# Minibinder mutations against a GNAT family N-acetyltransferase

The target was a GNAT family N-acetyltransferase from Enterobacterales.

Target sequence: METTSFLIQQAERCQIDDLIRFRSCLLEKPSSTSYACRTQEERHIWREQYRQWLYDVLDYDIGIRILVALIDQKVIGCSTGIIDRRAPARDCISGYCGWVQSVVVAPSFRRQGVAASLLKSLTEWFSERNVSKILLESTSGSETFYLAQGFTPEVETLFMREI

Starting binder: SLLYEFGPDDDFTPEDYAKILEELEEEGEKLVEEIEEKVENGEKPSQEEVEKARYIVLNAIEIDLHSPKALKFMDFVEEVLDNQ

The predicted pose of the binder on its target:
Amino acid sequence: METTSFLIQQAERCQIDDLIRFRSCLLEKPSSTSYACRTQEERHIWREQYRQWLYDVLDYDIGIRILVALIDQKVIGCSTGIIDRRAPARDCISGYCGWVQSVVVAPSFRRQGVAASLLKSLTEWFSERNVSKILLESTSGSETFYLAQGFTPEVETLFMREI
Amino acid sequence: SLLYEFGPDDDFTPEDYAKILEELEEEGEKLVEEIEEKVENGEKPSQEEVEKARYIVLNAIEIDLHSPKALKFMDFVEEVLDNQ
Repeated sequence: METTSFLIQQAERCQIDDLIRFRSCLLEKPSSTSYACRTQEERHIWREQYRQWLYDVLDYDIGIRILVALIDQKVIGCSTGIIDRRAPARDCISGYCGWVQSVVVAPSFRRQGVAASLLKSLTEWFSERNVSKILLESTSGSETFYLAQGFTPEVETLFMREI
Repeated sequence: SLLYEFGPDDDFTPEDYAKILEELEEEGEKLVEEIEEKVENGEKPSQEEVEKARYIVLNAIEIDLHSPKALKFMDFVEEVLDNQ
């Protein structure tokens, strides 16, 4: 019914502050994730490290693709794809596996195809790099979306340990 | 205090989000005045005030990361947290 015109493109350095703000909703809200920040020092550390990381990766094609969705030059969504190395196996014979770290859309723009378009563009980028297996960790409330995009739950449980 | 849980499956409409943002921004302005008064008197904001301020900022930015009022409030809260 409503027509929403948005553009998907590679993120640029001028958008770094917007990217940090989107990610802070994940990393700085209590109970949003197991690794959410607990102190102001932790918030400053991850923001500084993420800012530097963005500066380092946005100008190079080193197996990381950060996309933004734009309306009138304003970021309304973003996503990150990372190519990881793994021992070759039947389902990942090249040894390259893709990770989708996030697909984030501002609440007012949900259900308008933005998230699907971000993911489609990441998938095309992965395919161009001969990556055929793509993984992600779904947040609460996103499972139906990823099932609709052709993802299936992994059989094996992912375990984590801090050292 | 208002507890909002935003998510892809929530029942909030775009109009609901706009109203929530307006409420968060109004509450934020009141909280800024309260915290500034304490600081002028040589006091620090309570833990409860700090947690409320962070809640307001993060939810407002999630709704509209380009809101001028939300961004100004975020800057204020960051200064408060740096002086804790």

All structures and changes in binding described here were computed by a model, not measured.

## Binder helices 2 and 3

The first mutant changed isoleucine 63 to alanine in helix 2 of the binder, where the isoleucine only grazed target Pro107. It ranked far lower than the parent sequence, and the model could not place it reliably. So slight a contact does not explain this; Ile63 may have supported the binder's own fold.

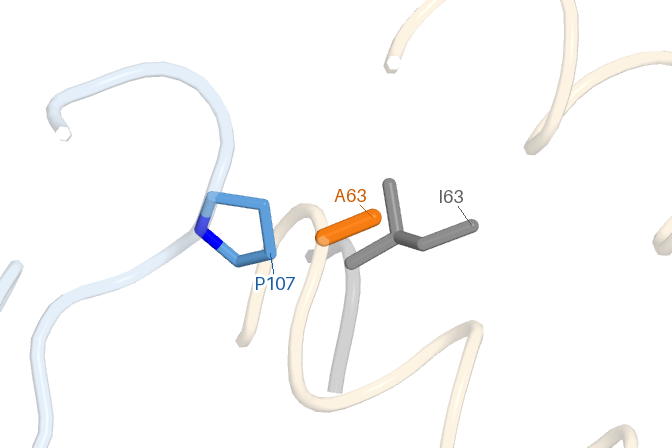
Isoleucine 63 to alanine near target Pro107, with the old side chain in gray, the new one in orange and target residues in blue. The close-ups each come from a single predicted structure, whose polar contacts are dashed; only those that persist from model to model count as bonds in the text.

Asparagine 59 to histidine, also in helix 2, replaced a residue that hydrogen-bonded to target Lys29. The mutation was predicted to be neutral and was not kept. His59 packed against Lys29 instead, which apparently made up for the hydrogen bond.

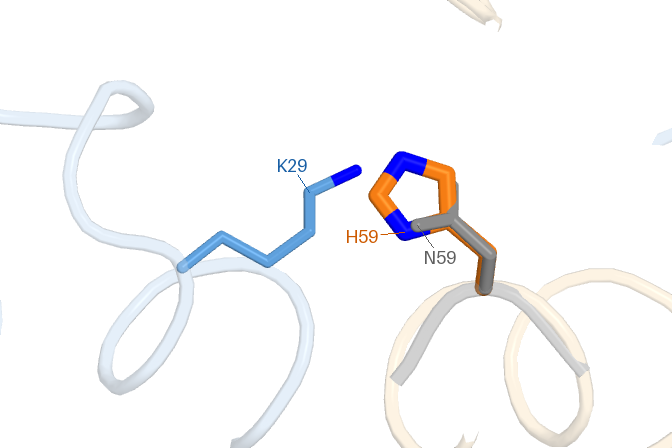
Asparagine 59 to histidine beside target Lys29.

The next mutant combined isoleucine 61 to methionine, glutamate 78 to serine and aspartate 82 to glutamate. Ile61 in helix 2 brushed target Arg21. In helix 3, Glu78 formed a salt bridge with target Arg47, both acids hydrogen-bonded to target Gln40, and Asp82 also bonded to target His44. Predicted affinity fell, and the binding mode became uncertain. Disturbing this polar network may have contributed, though the mutations could not be judged separately.

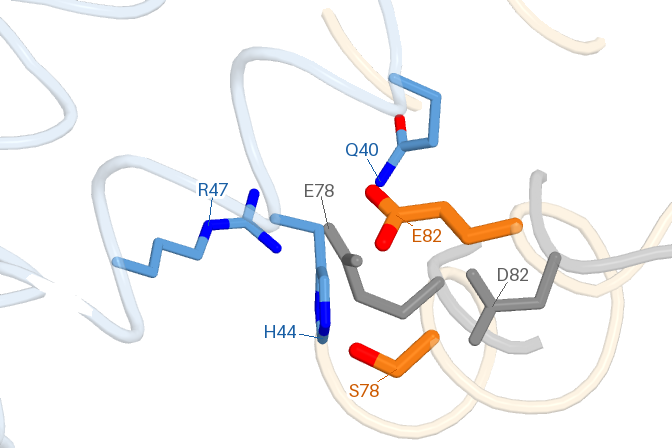
Aspartate 82 to glutamate and glutamate 78 to serine, with target Gln40, His44 and Arg47.

Arginine 54 to aspartate reversed a charge in helix 2. The arginine hydrogen-bonded to the backbone of target Glu28 and packed against target Arg43 despite their like charges. This mutant ranked lower, with no dependable pose. Aspartate was probably too short to keep those contacts, and may have been repelled by Glu28.

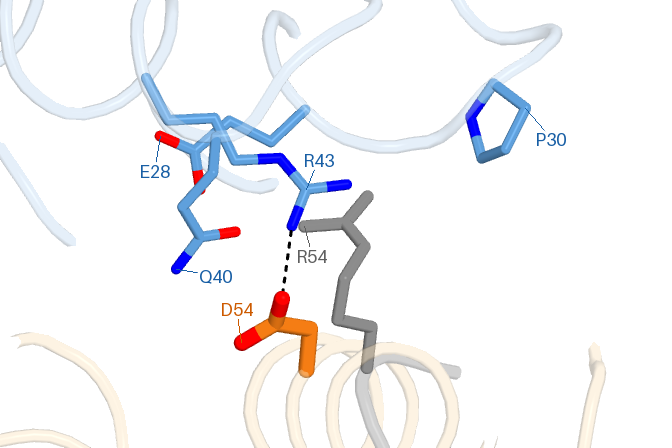
Arginine 54 to aspartate among target Glu28, Pro30, Gln40 and Arg43.

Asparagine 59 to tyrosine came together with leucine 65 to lysine and leucine 81 to isoleucine. Asn59 bonded to target Lys29, Leu65 in the loop after helix 2 rested on target Asp18, Arg21 and Phe22, and Leu81 in helix 3 met target Gln40. The set was predicted to be strongly deleterious, and no clear complex emerged. A positive charge beside Arg21 and Phe22 was one plausible cause among the changes.

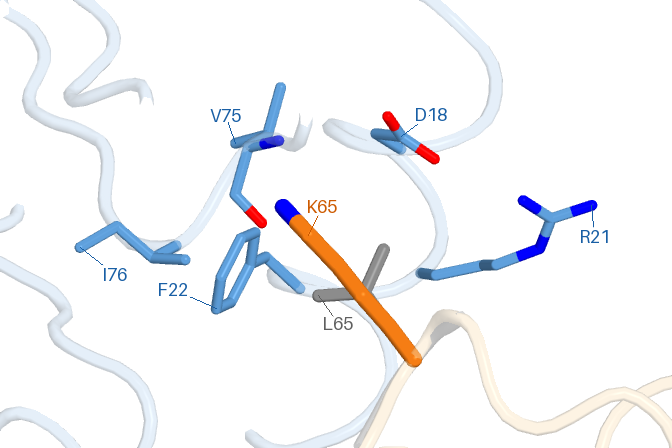
Leucine 65 to lysine, overlaid on the parent's pose, near target Asp18, Arg21 and Phe22.

Glutamate 78 to leucine altered the helix 3 acid that engaged target Gln40 and Arg47. Predicted affinity dropped. Leu78 packed against Arg47 but formed neither the salt bridge nor the hydrogen bond, suggesting that nonpolar contact was a poor substitute here.

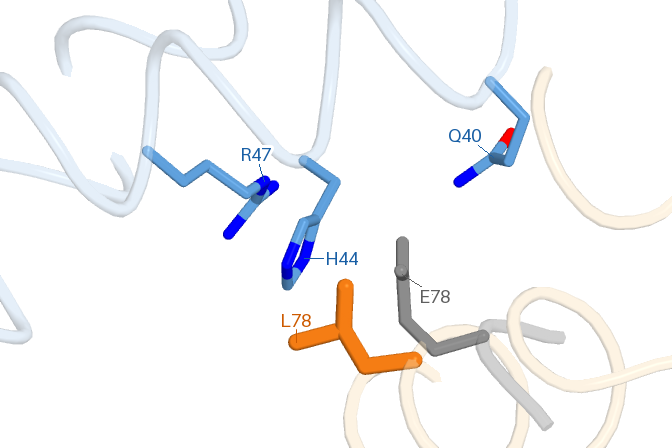
Glutamate 78 to leucine facing target Gln40, His44 and Arg47.

## The binder's loops and helix 2

Another mutant carried proline 8 to glutamate, glutamate 22 to lysine and arginine 54 to phenylalanine. Pro8, in the N-terminal loop, lay against target Gly141 and made a backbone hydrogen bond to target Arg111. Glu22 in helix 1 had no lasting target contact, while Arg54 met target Glu28 and Arg43. The mutant ranked lower and could not be positioned with confidence. Losing proline's rigidity or arginine's hydrogen bond could each have mattered.

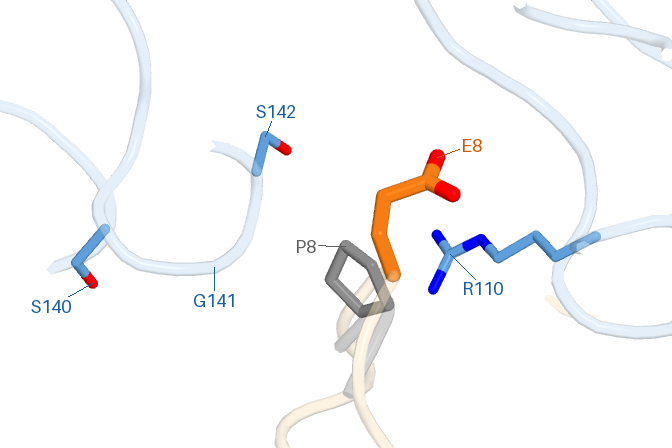
Proline 8 to glutamate near target Arg110, Ser140, Gly141 and Ser142.

Arginine 54 to serine was joined by isoleucine 63 to methionine and histidine 66 to tryptophan. Arg54 contacted target Glu28 and Arg43, and Ile63 skimmed target Pro107. His66, in the loop after helix 2, packed on target Lys74 and hydrogen-bonded to the backbone of target Val75. Predicted affinity fell sharply, leaving the pose unresolved. Replacing Arg54 or Ile63 alone had already been unfavorable, so the tryptophan could not be singled out.

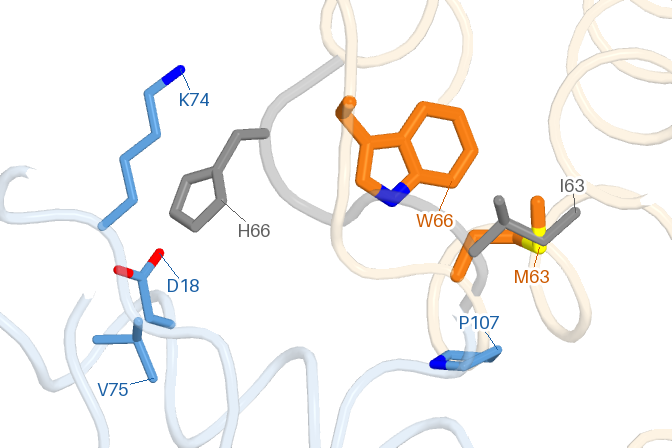
Histidine 66 to tryptophan and isoleucine 63 to methionine, overlaid on the parent's pose, with target Asp18, Lys74, Val75 and Pro107.

Glycine 7 to glutamine and proline 8 to tyrosine accompanied a repeat of arginine 54 to aspartate. Gly7 and Pro8 made backbone hydrogen bonds to target Arg110 and Arg111, respectively, and Arg54 bonded to target Glu28. This combination ranked far lower and lacked a credible pose. The drop exceeded that for Asp54 alone, hinting that the loop relied on the backbone shape that glycine and proline allow.

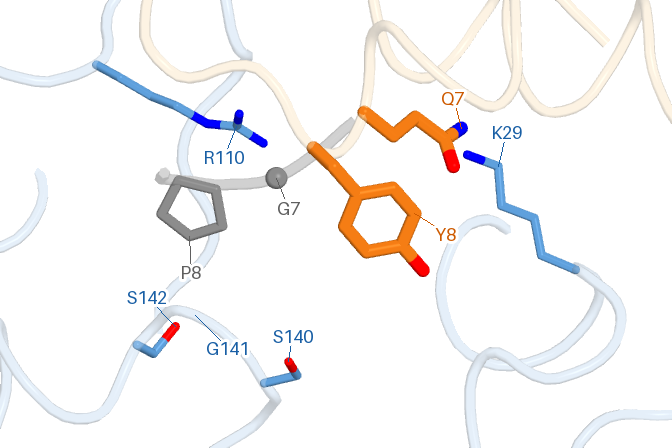
Proline 8 to tyrosine and glycine 7 to glutamine, overlaid on the parent's pose, near target Arg110, Ser140 and Gly141.

Leucine 65 to serine shortened the loop side chain covering target Asp18, Arg21 and Phe22. The mutation was predicted to be deleterious, and the model settled on no firm arrangement. A small polar residue probably could not replace leucine's packing on the phenyl ring and the arginine's aliphatic stem.

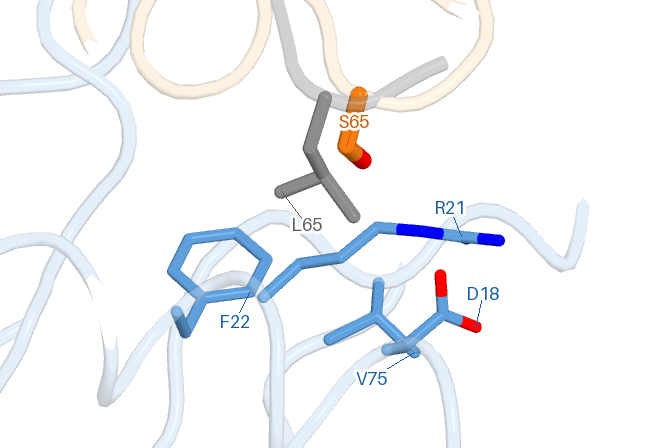
Leucine 65 to serine beside target Asp18, Arg21, Phe22 and Val75.

Glutamate 62 to lysine changed a helix 2 residue that formed salt bridges with target Lys29 and Arg110 and packed on target Cys25 and Pro107. Predicted affinity fell steeply, and no convincing complex remained. A lysine between those positive residues would likely turn attraction into repulsion.

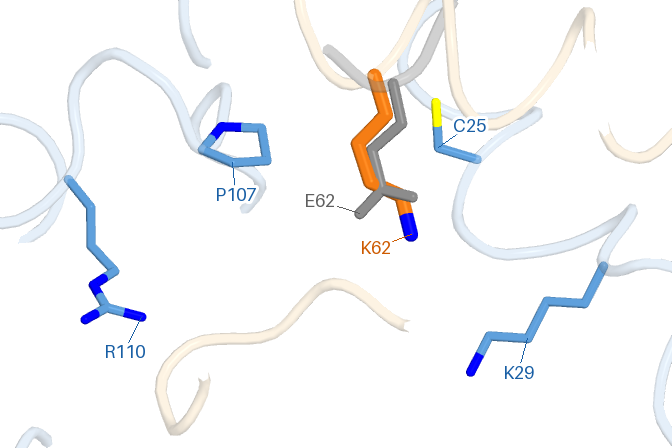
Glutamate 62 to lysine among target Cys25, Lys29, Pro107 and Arg110.

Aspartate 9 to glutamate lengthened an N-terminal loop residue in marginal contact with target Arg111 and Gly141. The mutant ranked about level with the parent sequence, which was retained. Glu9 reached target Thr144 with a hydrogen bond, perhaps too exposed to solvent to add much.

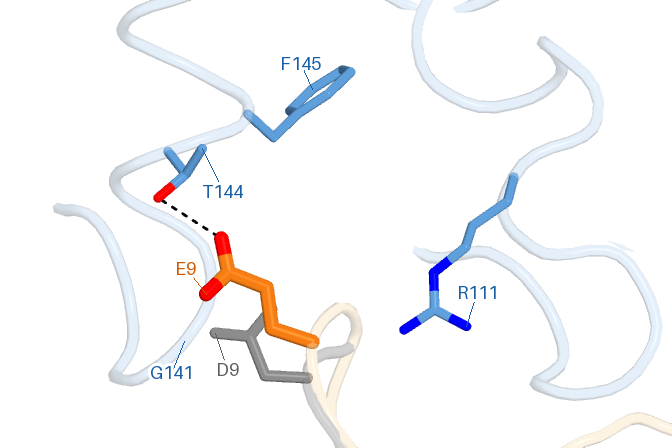
Aspartate 9 to glutamate near target Arg111, Gly141, Thr144 and Phe145.

Isoleucine 61 to asparagine put a polar group in helix 2, where the isoleucine lightly touched target Arg21. It was predicted to be highly deleterious, with no trustworthy pose. That contact alone hardly accounts for the loss; the branched hydrophobic side chain may have helped hold the binder in shape.

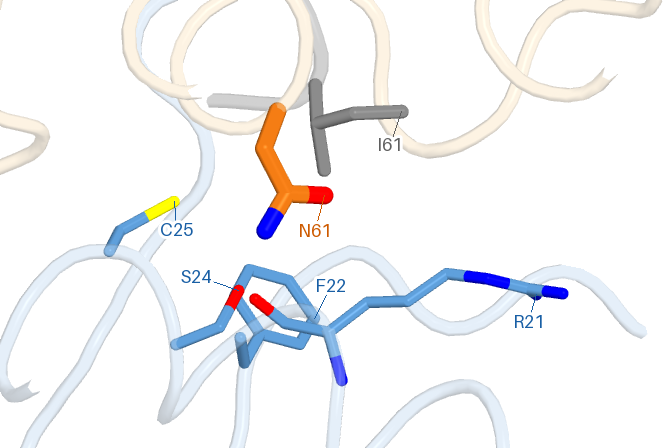
Isoleucine 61 to asparagine, overlaid on the parent's pose, near target Arg21, Phe22, Ser24 and Cys25.

## The periphery and the loop after helix 2

Leucine 2 to phenylalanine and glutamate 5 to proline, in the N-terminal loop, were combined with valine 77 to isoleucine in helix 3. None of the old residues contacted the target consistently. The mutant ranked far higher and became the parent sequence. The new residues also made no consistent contact, but the interface shifted. Binder Glu51 gained a salt bridge with target Arg43, and binder Arg54 gained one with target Glu28 while nearing the like-charged target Arg47. Binder Glu62 lost its bridge to target Arg110. The benefit was presumably indirect, perhaps from a stiffer loop or better internal packing, and could not be assigned to one mutation.

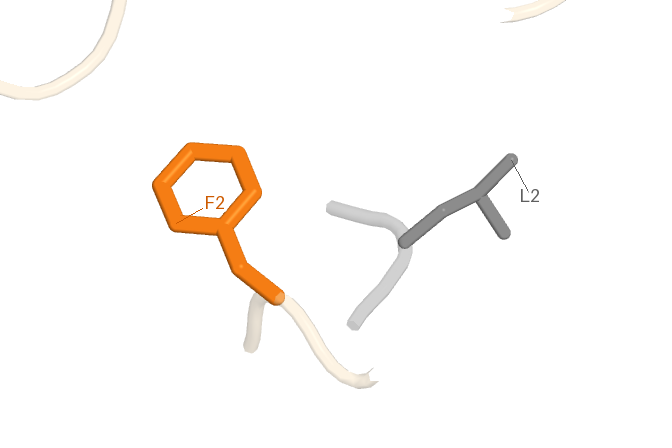
Leucine 2 to phenylalanine, with the old binder overlaid on the new pose and no target residue near enough to draw.

Histidine 66 to tyrosine enlarged a loop residue that, in this parent sequence, packed only on target Lys74. Predicted affinity rose, and the mutation was carried forward. Tyr66 kept that contact, packed on target Asp18, and hydrogen-bonded to both Asp18 and the backbone of target Val75. Elsewhere, binder Asp10 gained a salt bridge with target Arg111. Tyrosine's longer reach and its hydroxyl probably suited this partly polar patch.

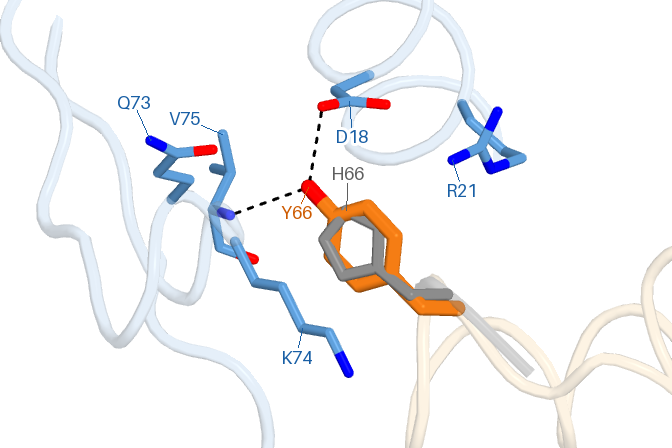
Histidine 66 to tyrosine among target Asp18, Arg21, Gln73, Lys74 and Val75.

Tyrosine 55 to tryptophan, leucine 58 to alanine and leucine 65 to methionine were tested together. In helix 2, Tyr55 packed on target Lys29 and Pro30, and Leu58 on target Glu28 and Lys29; Leu65 covered target Asp18, Arg21 and Phe22. The mutant ranked far below the parent sequence and was dropped. Trp55 kept only Pro30, and Ala58 only Lys29. Met65 added target Val75 but lost a backbone hydrogen bond to Arg21. Binder Glu51 lost its salt bridge, binder Arg54 stopped packing on Glu28, and binder Glu78 approached that like-charged residue. Looser packing around Glu28 and Lys29 was a likely contributor, although no mutation was isolated.

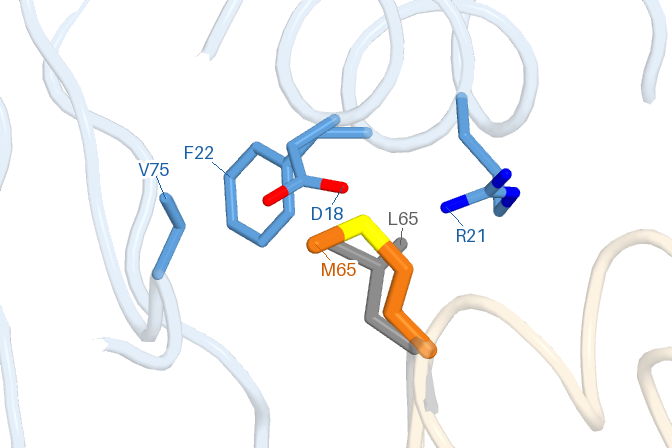
Leucine 65 to methionine against target Asp18, Arg21, Phe22 and Val75.

## The final design and the target's preferences

The best design carried Phe2, Pro5, Tyr66 and Ile77. It ranked far higher than the starting binder, and its interface was predicted with confidence.

Final binder: SFLYPFGPDDDFTPEDYAKILEELEEEGEKLVEEIEEKVENGEKPSQEEVEKARYIVLNAIEIDLYSPKALKFMDFIEEVLDNQ

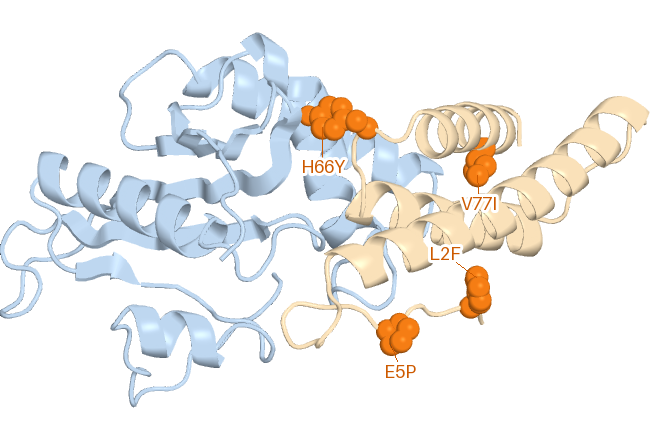
The final complex, with the target in pale blue, the binder in pale orange and side chains changed from the start as orange spheres.

The predictions favored acidic binder residues opposite the target's positive charges. Glu62 paired with target Lys29 and Arg110 in the final model, and Glu78 with target Arg47. Asp10, facing target Arg110 and Arg111, and Glu51, facing target Arg43, fitted the same pattern but were never mutated. Binder position 54 favored arginine, next to target Glu28.

The predictions also favored leucine at binder position 65 over target Phe22, and tyrosine at 66 between target Asp18 and Lys74. Binder Ile61 and Ile63 were important despite little target contact. Evidence for keeping binder Gly7, Pro8, Tyr55 and Leu58 came only from combined mutants, while positions 9 and 59 tolerated glutamate and histidine, respectively. The changes to avoid were charge reversals at 54 and 62, removal of the acid at 78, and small or polar replacements at 61, 63 and 65.